# Antibody swaps against a Denitrovibrio methyltransferase

The target is methylated-DNA--[protein]-cysteine S-methyltransferase from Denitrovibrio: MWAHVRNISGLDIYVSYDEDKIYEITSHKPSQEISENIPAKYAYIAEYLRDHTKKSVITEALKDFDLKWTTSFQSRVYKALASIPCGELVSYAHLAELAGSPGACRAVGSVMSKNRFIIALPCHRVVASGRKIGGFSSGLDTKRQLLRAEGIYDI

The starting antibody Fv, with heavy and light chains each numbered sequentially: VH: QVQLQQSGAELAKPGASVNLSCKASGYIFEIYLMHWVKQRPGQGLEWIGYIFLLVEYSSYNQQFKDKATLTADKSSSTAYMQLSRLTYEDSSVYYCARAADDYGVHRQILDVWGTGTTVTVSS VL: DVLMTQIPLSLPVSLGDQASISCRSSQNLLDSDGHDYLEWYLQKPGQSPKLLIYKVSNRASGVPDRFSGSGSGTDFTLKISRVEAEDLGVYYCFQTRYKPYTFGSGTKLEIK

Predicted complex (target, then binder):
């Protein structure tokens, strides 16, 4: 239950799903069989993943993501993250505040490393103090690639 | 067009509570912060707090922590503020205001303001 | 709490004059992200406040170019190059770097 989408940044994206939920959006190619066809109910997500710069956010996708593995804190962080618009950056400290947990910067960093839904939950838009790129679970080259597609070059 | 329509004037006695509403239209309600601001007659503006419905979180100015309660309803796109244990100092105009993503959510830029609700506390 | 001091509190002008309004913060508003967390709002008589300037110097949509903002850190200025009747009202600066967020005391722009 894997589909492939080519992003406008040049990144190859793989989506794990079943009839009920989407379980993963990743740049890492799975070992399982990959289809170029995605079910009609998820077509809106595939369209977004082809060119994520056409919409500021895609918060309506949250209803289709499997988030059962998250704590209450992690869920709040991912919801706050989903609200960060294309072309904008947020610090770990500001994201912690938006998630209702001021001062939880290190815990937010841990939440970013566990993100299973790249691009749609835009952890590539989260940066360290002074606009330093910080970490990214899919590698810094991927983070820069996504940011460049959004018009952010000086990071 | 983004609009914030606030409920009508309230007349209340000291010690009572009032519920103010702010109905939003023209945008995705739950993904933006909704702020509340107090303006006493002939005086400046005071920040009360905000609600972020998507996260189910409210942040308050400590001065208003025991005075105001912020809630919201996604299905009606309406934010609410309950003011409790009213005193004469609570007689004011109260505004709701949206923080916009066109200016960055982390900057708390209040780009659309509601029409205001006048609360009058008198015996 | 961050104290926002506006000078002057009242600014009488003739139409066509240049006007300048000062806003001073008791704390540095420049954050590590390179931004000063300072906005300007205008409240015309009998109306709700409206966003005028965001991020110190950026005009909100529909704001004429006769309005300009400048400054950094603790000192900020709003200038109006040629005052028009529609510019009359109370101007507020607003900081959002530190909670509680605070408004300046206001500057009333009025006809002499």
């Amino acid at each position: 239950m894997w589909a492939h989408v080519r992003n406008i940044s040049g990144l190859d994206i793989y989506v794990s799903y079943d009839e009920d939920k989407i379980y993963e959006i990743t740049s890492h190619k799975p070992s399982q069989e990959i289809s170029e066809n995605i079910p009609a109910k998820y077509a809106y997500i595939a369209e977004y993943l082809r060119d994520h710069t056409k919409k500021s956010v895609i918060t309506e996708a949250l209803k289709d993501f499997d988030l059962k593995w998250t704590t209450s804190f992690q869920s709040r962080v991912y919801k706050a993250l989903a609200s960060i618009p294309c072309g904008e950056l947020v610090s770990y400290a500001h994201l912690a505040e938006l998630a209702g947990s001021p001062g939880a910067c290190r815990a937010v960093g841990s939440v970013m490393s566990k993100n299973r839904f790249i691009i749609a939950l835009p952890c590539h838009r989260v940066v360290a103090s002074g606009r330093k790129i910080g970490g990214f679970s899919s590698g810094l080259d991927t983070k820069r690639q996504l940011l460049r597609a959004e018009g952010i070059y000086d990071i | 067009q983004v609009q914030l329509q606030q409920s009508g004037a309230e007349l209340a006695k000291p010690g009572a509570s009032v519920n103010l509403s702010c109905k939003a239209s023209g945008y995705i309600f739950e993904i933006y912060l909704m702020h509340w601001v107090k303006q006493r007659p002939g005086q400046g503006l005071e920040w009360i707090g905000y609600i972020f419905l998507l996260v189910e979180y409210s942040s308050y100015n400590q001065q208003f922590k025991d005075k105001a309660t912020l809630t919201a309803d996604k299905s009606s796109s309406t934010a609410y503020m309950q003011l409790s244990r009213l005193t004469y100092e609570d007689s004011s105009v109260y505004y709701c205001a949206r923080a916009a993503d066109d200016y960055g959510v982390h900057r708390q830029i209040l780009d659309v303001w509601g029409t205001g609700t006048t609360v009058t506390v008198s015996s | 709490d961050v104290l926002m001091t506006q000078i002057p509190l009242s600014l009488p002008v003739s139409l066509g004059d240049q006007a300048s309004i000062s806003c001073r913060s008791s704390q540095n508003l420049l954050d590590s992200d390179g931004h000063d967390y300072l906005e300007w709002y205008l409240q015309k008589p009998g109306q709700s406040p409206k966003l005028l300037i965001y991020k110190v110097s950026n005009r909100a949509s529909g704001v004429p170019d006769r309005f300009s903002g400048s400054g950094s850190g603790t000192d900020f200025t709003l200038k109006i190059s040629r005052v028009e009747a529609e510019d009359l009202g109370v101007y507020y600066c607003f900081q959002t770097r530190y909670k509680p967020y605070t408004f300046g005391s206001g500057t009333k722009l009025e006809i002499k």

Nothing here is measured; all structures and effects on binding are a model's predictions.

## Mutant 1

Q: Do heavy Y57L and light S32H improve or spoil binding?

A: They spoil predicted binding badly. Heavy Tyr57 originally rests against target Gly100, while light Ser32 grazes target Ser129, Gly130 and Arg131. The model cannot place the mutant reliably, so neither swap can be singled out. The starting antibody remains the working design.

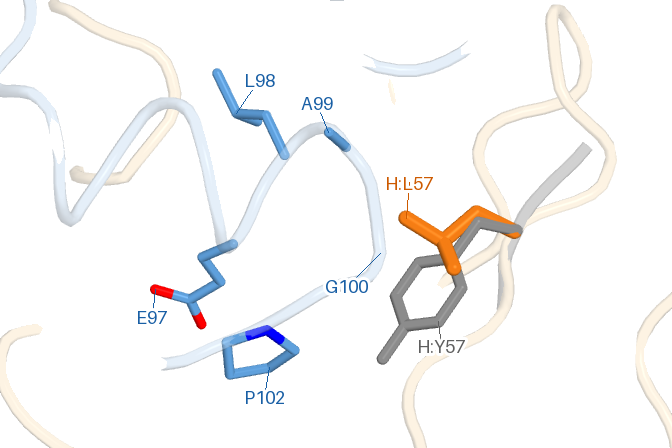
Heavy Y57L overlaid on the earlier pose near target Ala99 and Gly100, with the old side chain gray, the new orange and target residues blue. Dashes in these pictures mark polar contacts in a single prediction; the text goes by what most predictions agree on, which may be fewer bonds.

## Mutant 2

Q: What is the verdict on heavy V55M with heavy R107H?

A: Unfavourable; predicted binding falls sharply. Heavy Val55, in CDR-H2, nestles among target helix residues Arg76, Lys79, Ala80 and Ala99, whereas heavy Arg107 has no lasting contact. No dependable pose emerges; methionine may be too long for valine's niche.

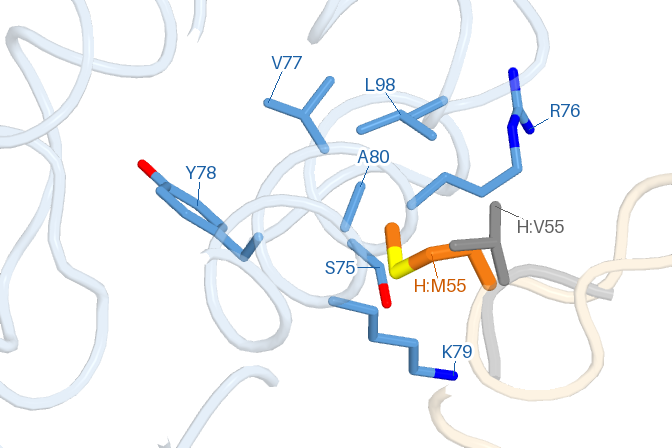
Heavy V55M overlaid on the earlier pose near target Arg76, Lys79 and Ala80.

## Mutant 3

Q: In the model, do heavy I28L and Y57G tighten or loosen the complex?

A: They loosen the modelled complex greatly, leaving its arrangement uncertain. Heavy Ile28 has no regular target partner, so the likelier cause is glycine, which removes the ring lying against target Gly100 and makes CDR-H2 more flexible.

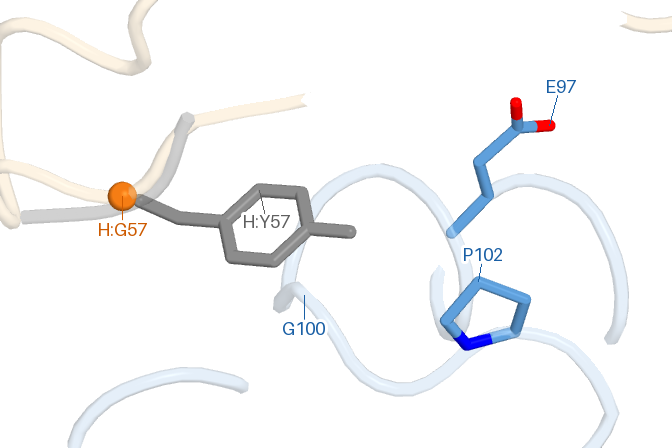
Heavy Y57G overlaid on the earlier pose near target Gly100 and Pro102.

## Mutant 4

Q: Do light Y37F and Y101F help or harm binding?

A: They severely harm predicted binding, and no reliable pose remains. Each swap removes only a hydroxyl. Light Tyr37 has no consistent target contact and light Tyr101 merely brushes target Glu97, so the contacts do not explain the loss.

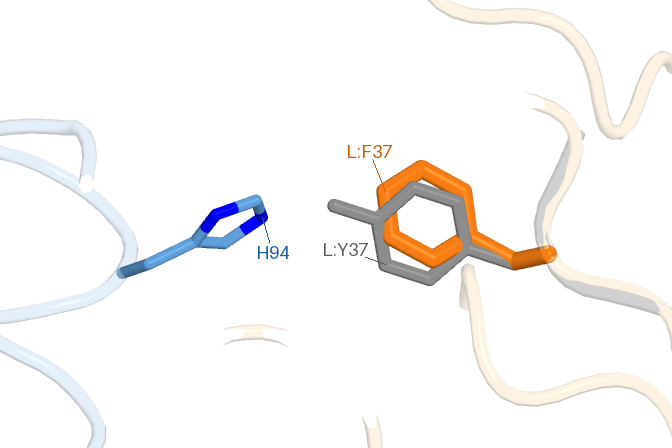
Light Y37F overlaid on the earlier pose near target His94.

## Mutant 5

Q: How would you judge heavy F52L with light Y101F?

A: Unfavourable; computed binding drops steeply, with no trustworthy placement. Heavy Phe52 lies against target Ala80 and Leu98, a nonpolar patch that leucine may cover less well. The light swap near target Glu97, shared with mutant 4, could also be responsible.

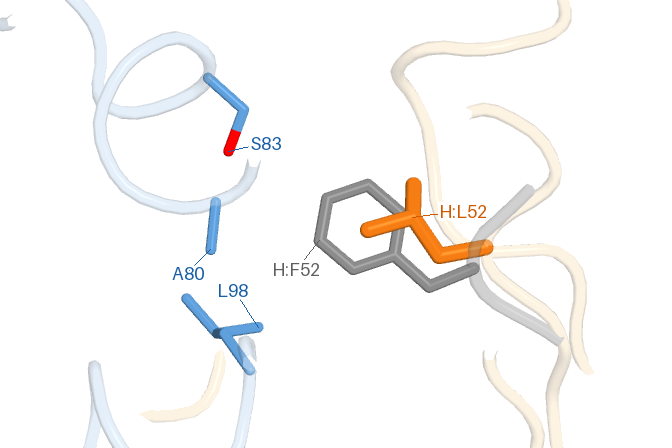
Heavy F52L overlaid on the earlier pose near target Ala80, Ser83 and Leu98.

## Mutant 6

Q: Is the complex tighter or looser with heavy L54T and V55Y?

A: Much looser in the model, which finds no convincing pose. Threonine shortens the nonpolar side chain meeting target Lys79, while tyrosine probably crowds the space heavy Val55 fills beside target Ala80.

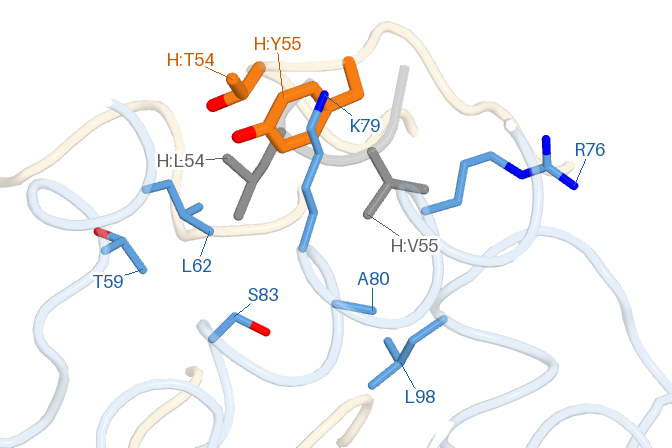
Heavy V55Y and L54T overlaid on the earlier pose near target Arg76, Lys79 and Ala80.

## Mutant 7

Q: Do heavy Y50H and D101R improve or spoil binding?

A: They improve predicted binding. Heavy Asp101, in CDR-H3, only skims target Pro85 and Glu88. The longer arginine hydrogen-bonds to the backbone of target Ser83 and leans on that residue and Pro85. Removing a negative charge near target Glu88 may also help.

Heavy His50 gives up tyrosine's faint touch on target Glu97, and heavy Val105 gains contact with target Leu98. Neither swap is tested alone; both enter the working design.

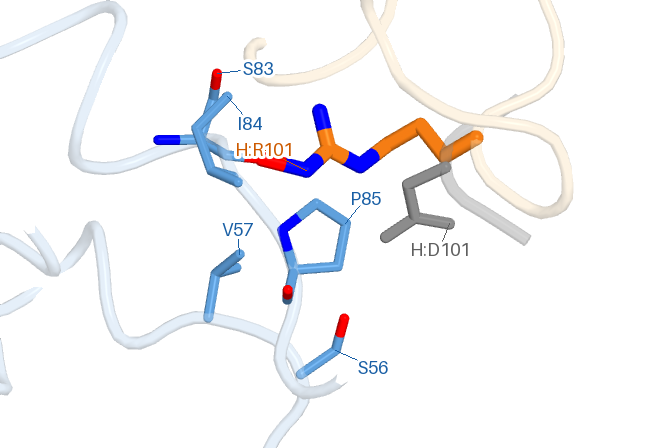
Heavy D101R beside target Ser83, Ile84 and Pro85.

## Mutant 8

Q: What verdict would you give heavy I31L with heavy V105Y?

A: Favourable; predicted binding goes up. Heavy Leu31 meets target Thr59, as isoleucine does. Heavy Tyr105 keeps valine's contacts with target Ile84, Pro85 and Leu98, and adds packing and a hydrogen bond with Ser83. A ring tipped with a hydroxyl plausibly suits this nonpolar patch with a polar edge, though either swap may contribute.

Heavy Tyr57 also gains contact with target Arg76 and a hydrogen bond to the target Gly100 backbone. Both swaps join the working design.

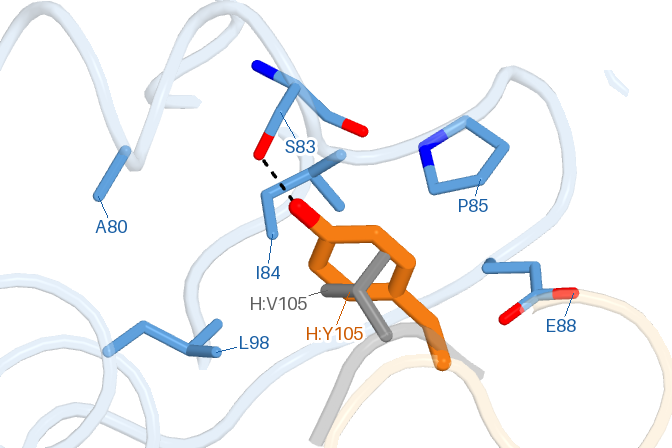
Heavy V105Y beside target Ser83, Ile84, Pro85 and Leu98.

## Mutant 9

Q: Do heavy L31V and V55T tighten or loosen the complex?

A: They greatly loosen the modelled complex, and the pose shifts. Heavy position 31 trades target Thr59 for Ser83. Heavy Thr55 keeps target Ala80 and Ala99 and hydrogen-bonds to the Leu98 backbone, but loses Arg76 and Lys79.

Heavy Leu54 leaves target Thr59, heavy Tyr57 leaves target Arg76, and the salt bridge from heavy Glu56 to target Lys79 breaks. Gains elsewhere, including a salt bridge from light Lys99 to target Glu97, apparently cannot compensate.

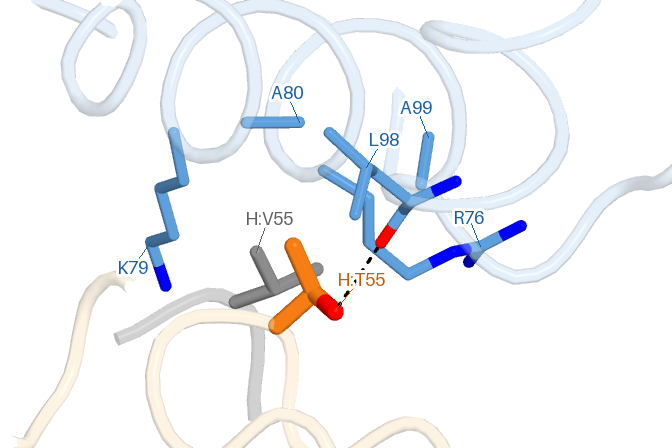
Heavy V55T beside target Ala80, Leu98 and Ala99.

## Mutant 10

Q: Do heavy L31V and R107K help or harm binding?

A: They harm predicted binding. Heavy Val31 still reaches target Thr59, and neither residue at heavy 107 steadily engages the target. Yet heavy Leu54, Glu56 and Tyr57 lose the same contacts as in mutant 9. The shared, shorter valine may unsettle CDR-H2, with V55T perhaps deepening that earlier loss.

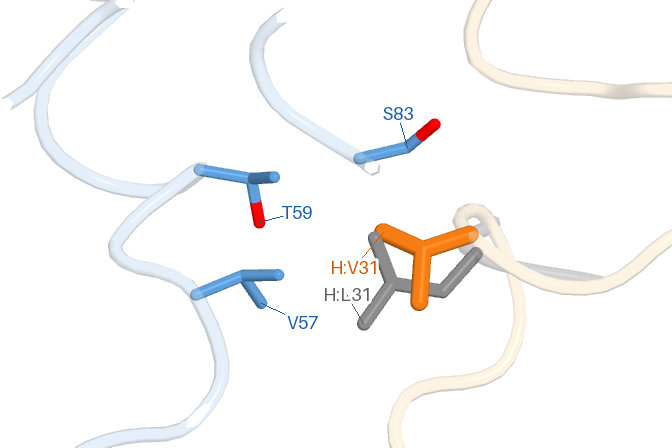
Heavy L31V beside target Val57, Thr59 and Ser83.

## Mutant 11

Q: What is the verdict on heavy L33P with heavy V55T?

A: Unfavourable; expected binding plunges, and the placement is uncertain. Heavy Leu33 only grazes target Leu98 in the working design, but proline could distort CDR-H1. Threonine matches valine's shape yet brings a hydroxyl to a seemingly nonpolar niche.

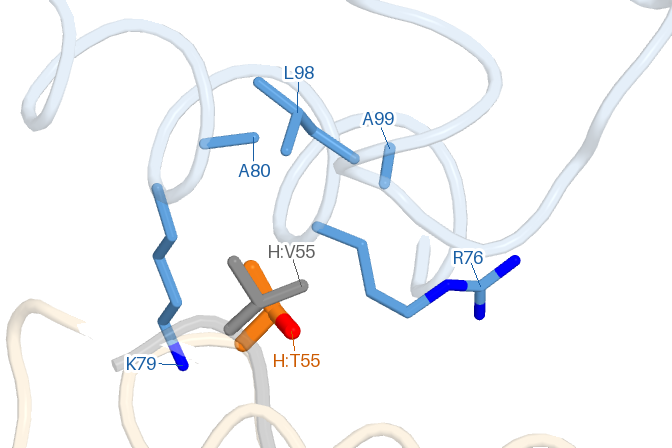
Heavy V55T beside target Arg76, Lys79 and Ala80.

## Mutant 12

Q: Is the complex tighter or looser with heavy V55L and light Y101I?

A: Far looser by prediction, with no dependable pose. Leucine is nonpolar like valine, so its extra bulk may be the trouble between target Ala80 and Ala99. Losing the light Tyr101 ring near target Glu97 could matter too.

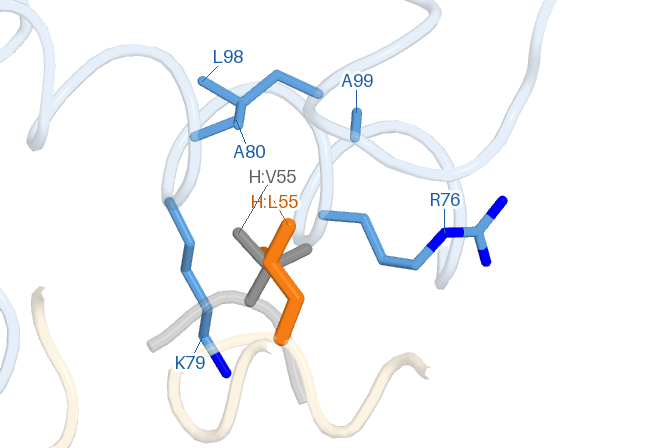
Heavy V55L beside target Lys79, Ala80 and Ala99.

## Mutant 13

Q: Do heavy F52L and L54Y improve or spoil binding?

A: They spoil computed binding badly, leaving no credible pose. In the working design, heavy Phe52 lightly touches target Ser83 and Leu98, while heavy Leu54 fits against target Thr59 and Ser83. Moving the aromatic bulk may open a gap at one position and crowd the other.

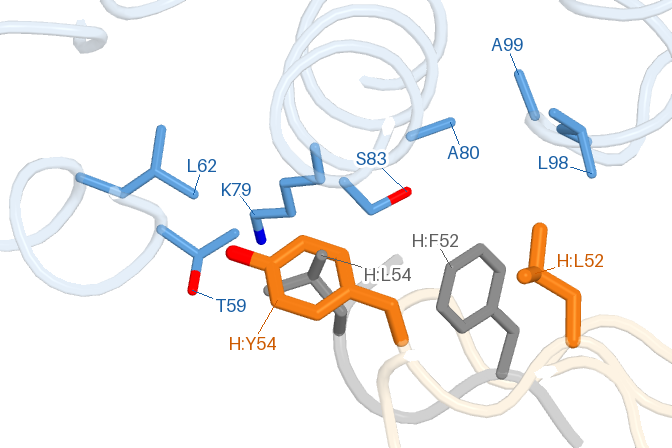
Heavy L54Y and F52L beside target Thr59, Ser83 and Leu98.

## Mutant 14

Q: How would you judge heavy F52Y with light Y37F?

A: Unfavourable; predicted binding falls a long way. Heavy Tyr52 turns a faint contact with target Ser83 into a hydrogen bond, but heavy Leu54 loses target Thr59, and light position 37 stops brushing target His94. The new bond may come at the expense of neighbouring packing, although the light swap is also suspect after mutant 4.

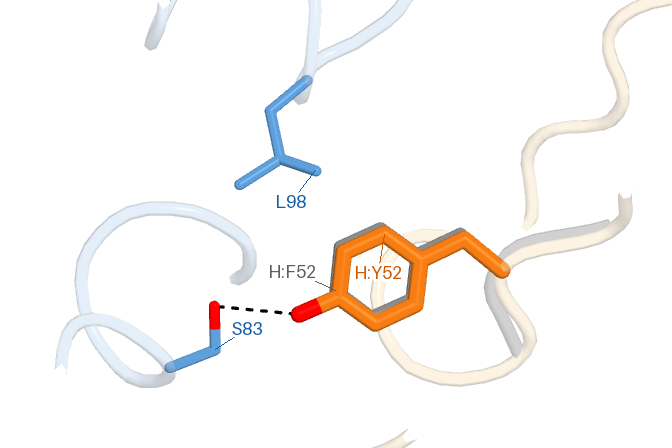
Heavy F52Y beside target Ser83 and Leu98.

## Mutant 15

Q: Do heavy F52L and H106Y tighten or loosen the complex?

A: They loosen the modelled complex severely, and its pose becomes unreliable. Heavy His106 sits against target His94, where the larger tyrosine may not fit. However, every mutant carrying heavy F52L fares badly, so that swap may suffice.

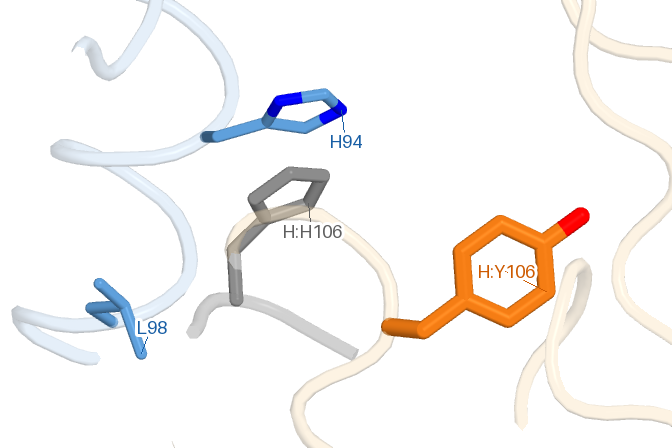
Heavy H106Y overlaid on the earlier pose near target His94 and Leu98.

## Mutant 16

Q: Do heavy H106N and light D33Y help or harm binding?

A: They harm predicted binding. Both original residues rest against target His94, and neither replacement does. Light Tyr33 instead spreads over target Ser91 and Val127 through Arg131, hydrogen-bonding to the Ala128 backbone. Light Ser32 gains a hydrogen bond to target Ser129, and light Lys99 a salt bridge to target Glu97.

Meanwhile, heavy Leu54 and Tyr57 lose target Thr59 and Arg76, respectively. The new contacts seem worth less than those surrendered.

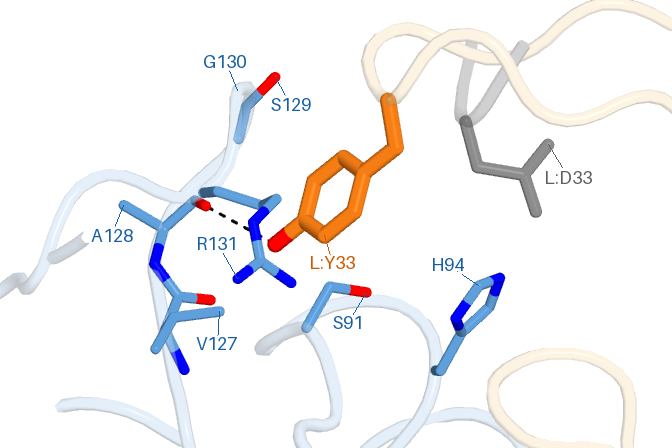
Light D33Y beside target His94, Ala128 and Ser129.

## Mutant 17

Q: What verdict would you give heavy Y57L with light Y101V?

A: Unfavourable; modelled binding drops sharply. Heavy Leu57 still meets target Gly100 but lacks tyrosine's hydrogen bond there and its reach to target Arg76. Light Val101 loses a faint touch on target Glu97. Added packing between heavy Arg101 and target Ser83 apparently falls short of replacing these.

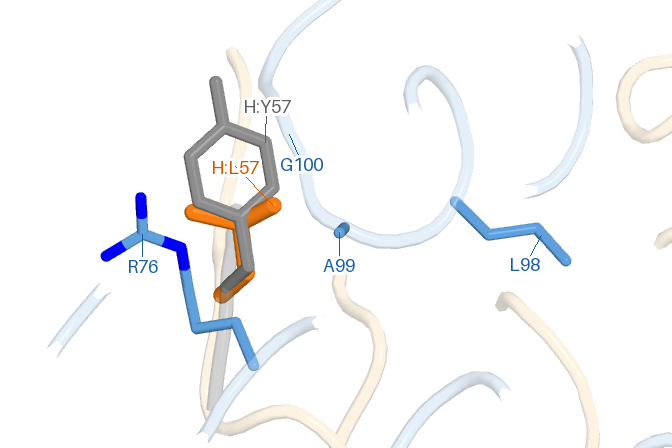
Heavy Y57L beside target Arg76 and Gly100.

## What this target wants from a binder

The best design is mutant 8, carrying heavy I31L, Y50H, D101R and V105Y: VH: QVQLQQSGAELAKPGASVNLSCKASGYIFELYLMHWVKQRPGQGLEWIGHIFLLVEYSSYNQQFKDKATLTADKSSSTAYMQLSRLTYEDSSVYYCARAARDYGYHRQILDVWGTGTTVTVSS VL: DVLMTQIPLSLPVSLGDQASISCRSSQNLLDSDGHDYLEWYLQKPGQSPKLLIYKVSNRASGVPDRFSGSGSGTDFTLKISRVEAEDLGVYYCFQTRYKPYTFGSGTKLEIK

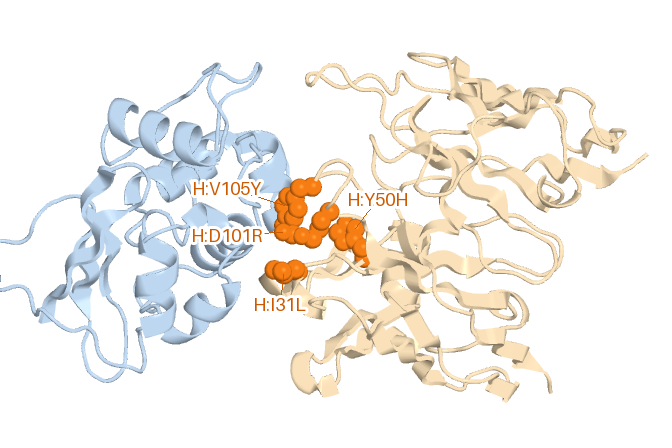
The whole final complex, target pale blue and binder pale orange, with side chains that differ from the start as orange spheres.

Its predicted binding is far better than the starting antibody's, with moderate confidence in the interface. Because the swaps come in pairs, preferences at single positions are inferences.

In CDR-H3, the predictions favour long side chains that hydrogen-bond to target Ser83: heavy Arg101, and heavy Tyr105, which also covers target Ile84, Pro85 and Leu98. In CDR-H2, they favour small, nonpolar heavy Val55 between target Ala80 and Ala99, acidic heavy Glu56 opposite target Lys79, and aromatic heavy Phe52 and Tyr57. Nonpolar heavy Leu31 and Leu54 meet target Thr59, while heavy His106 and light Asp33 flank target His94.

The predictions discourage bulk or polarity at heavy 55, shortening heavy 31, replacing the aromatic residues at heavy 52 and 57 or light 37 and 101, and adding peripheral contacts at the cost of CDR-H2 packing.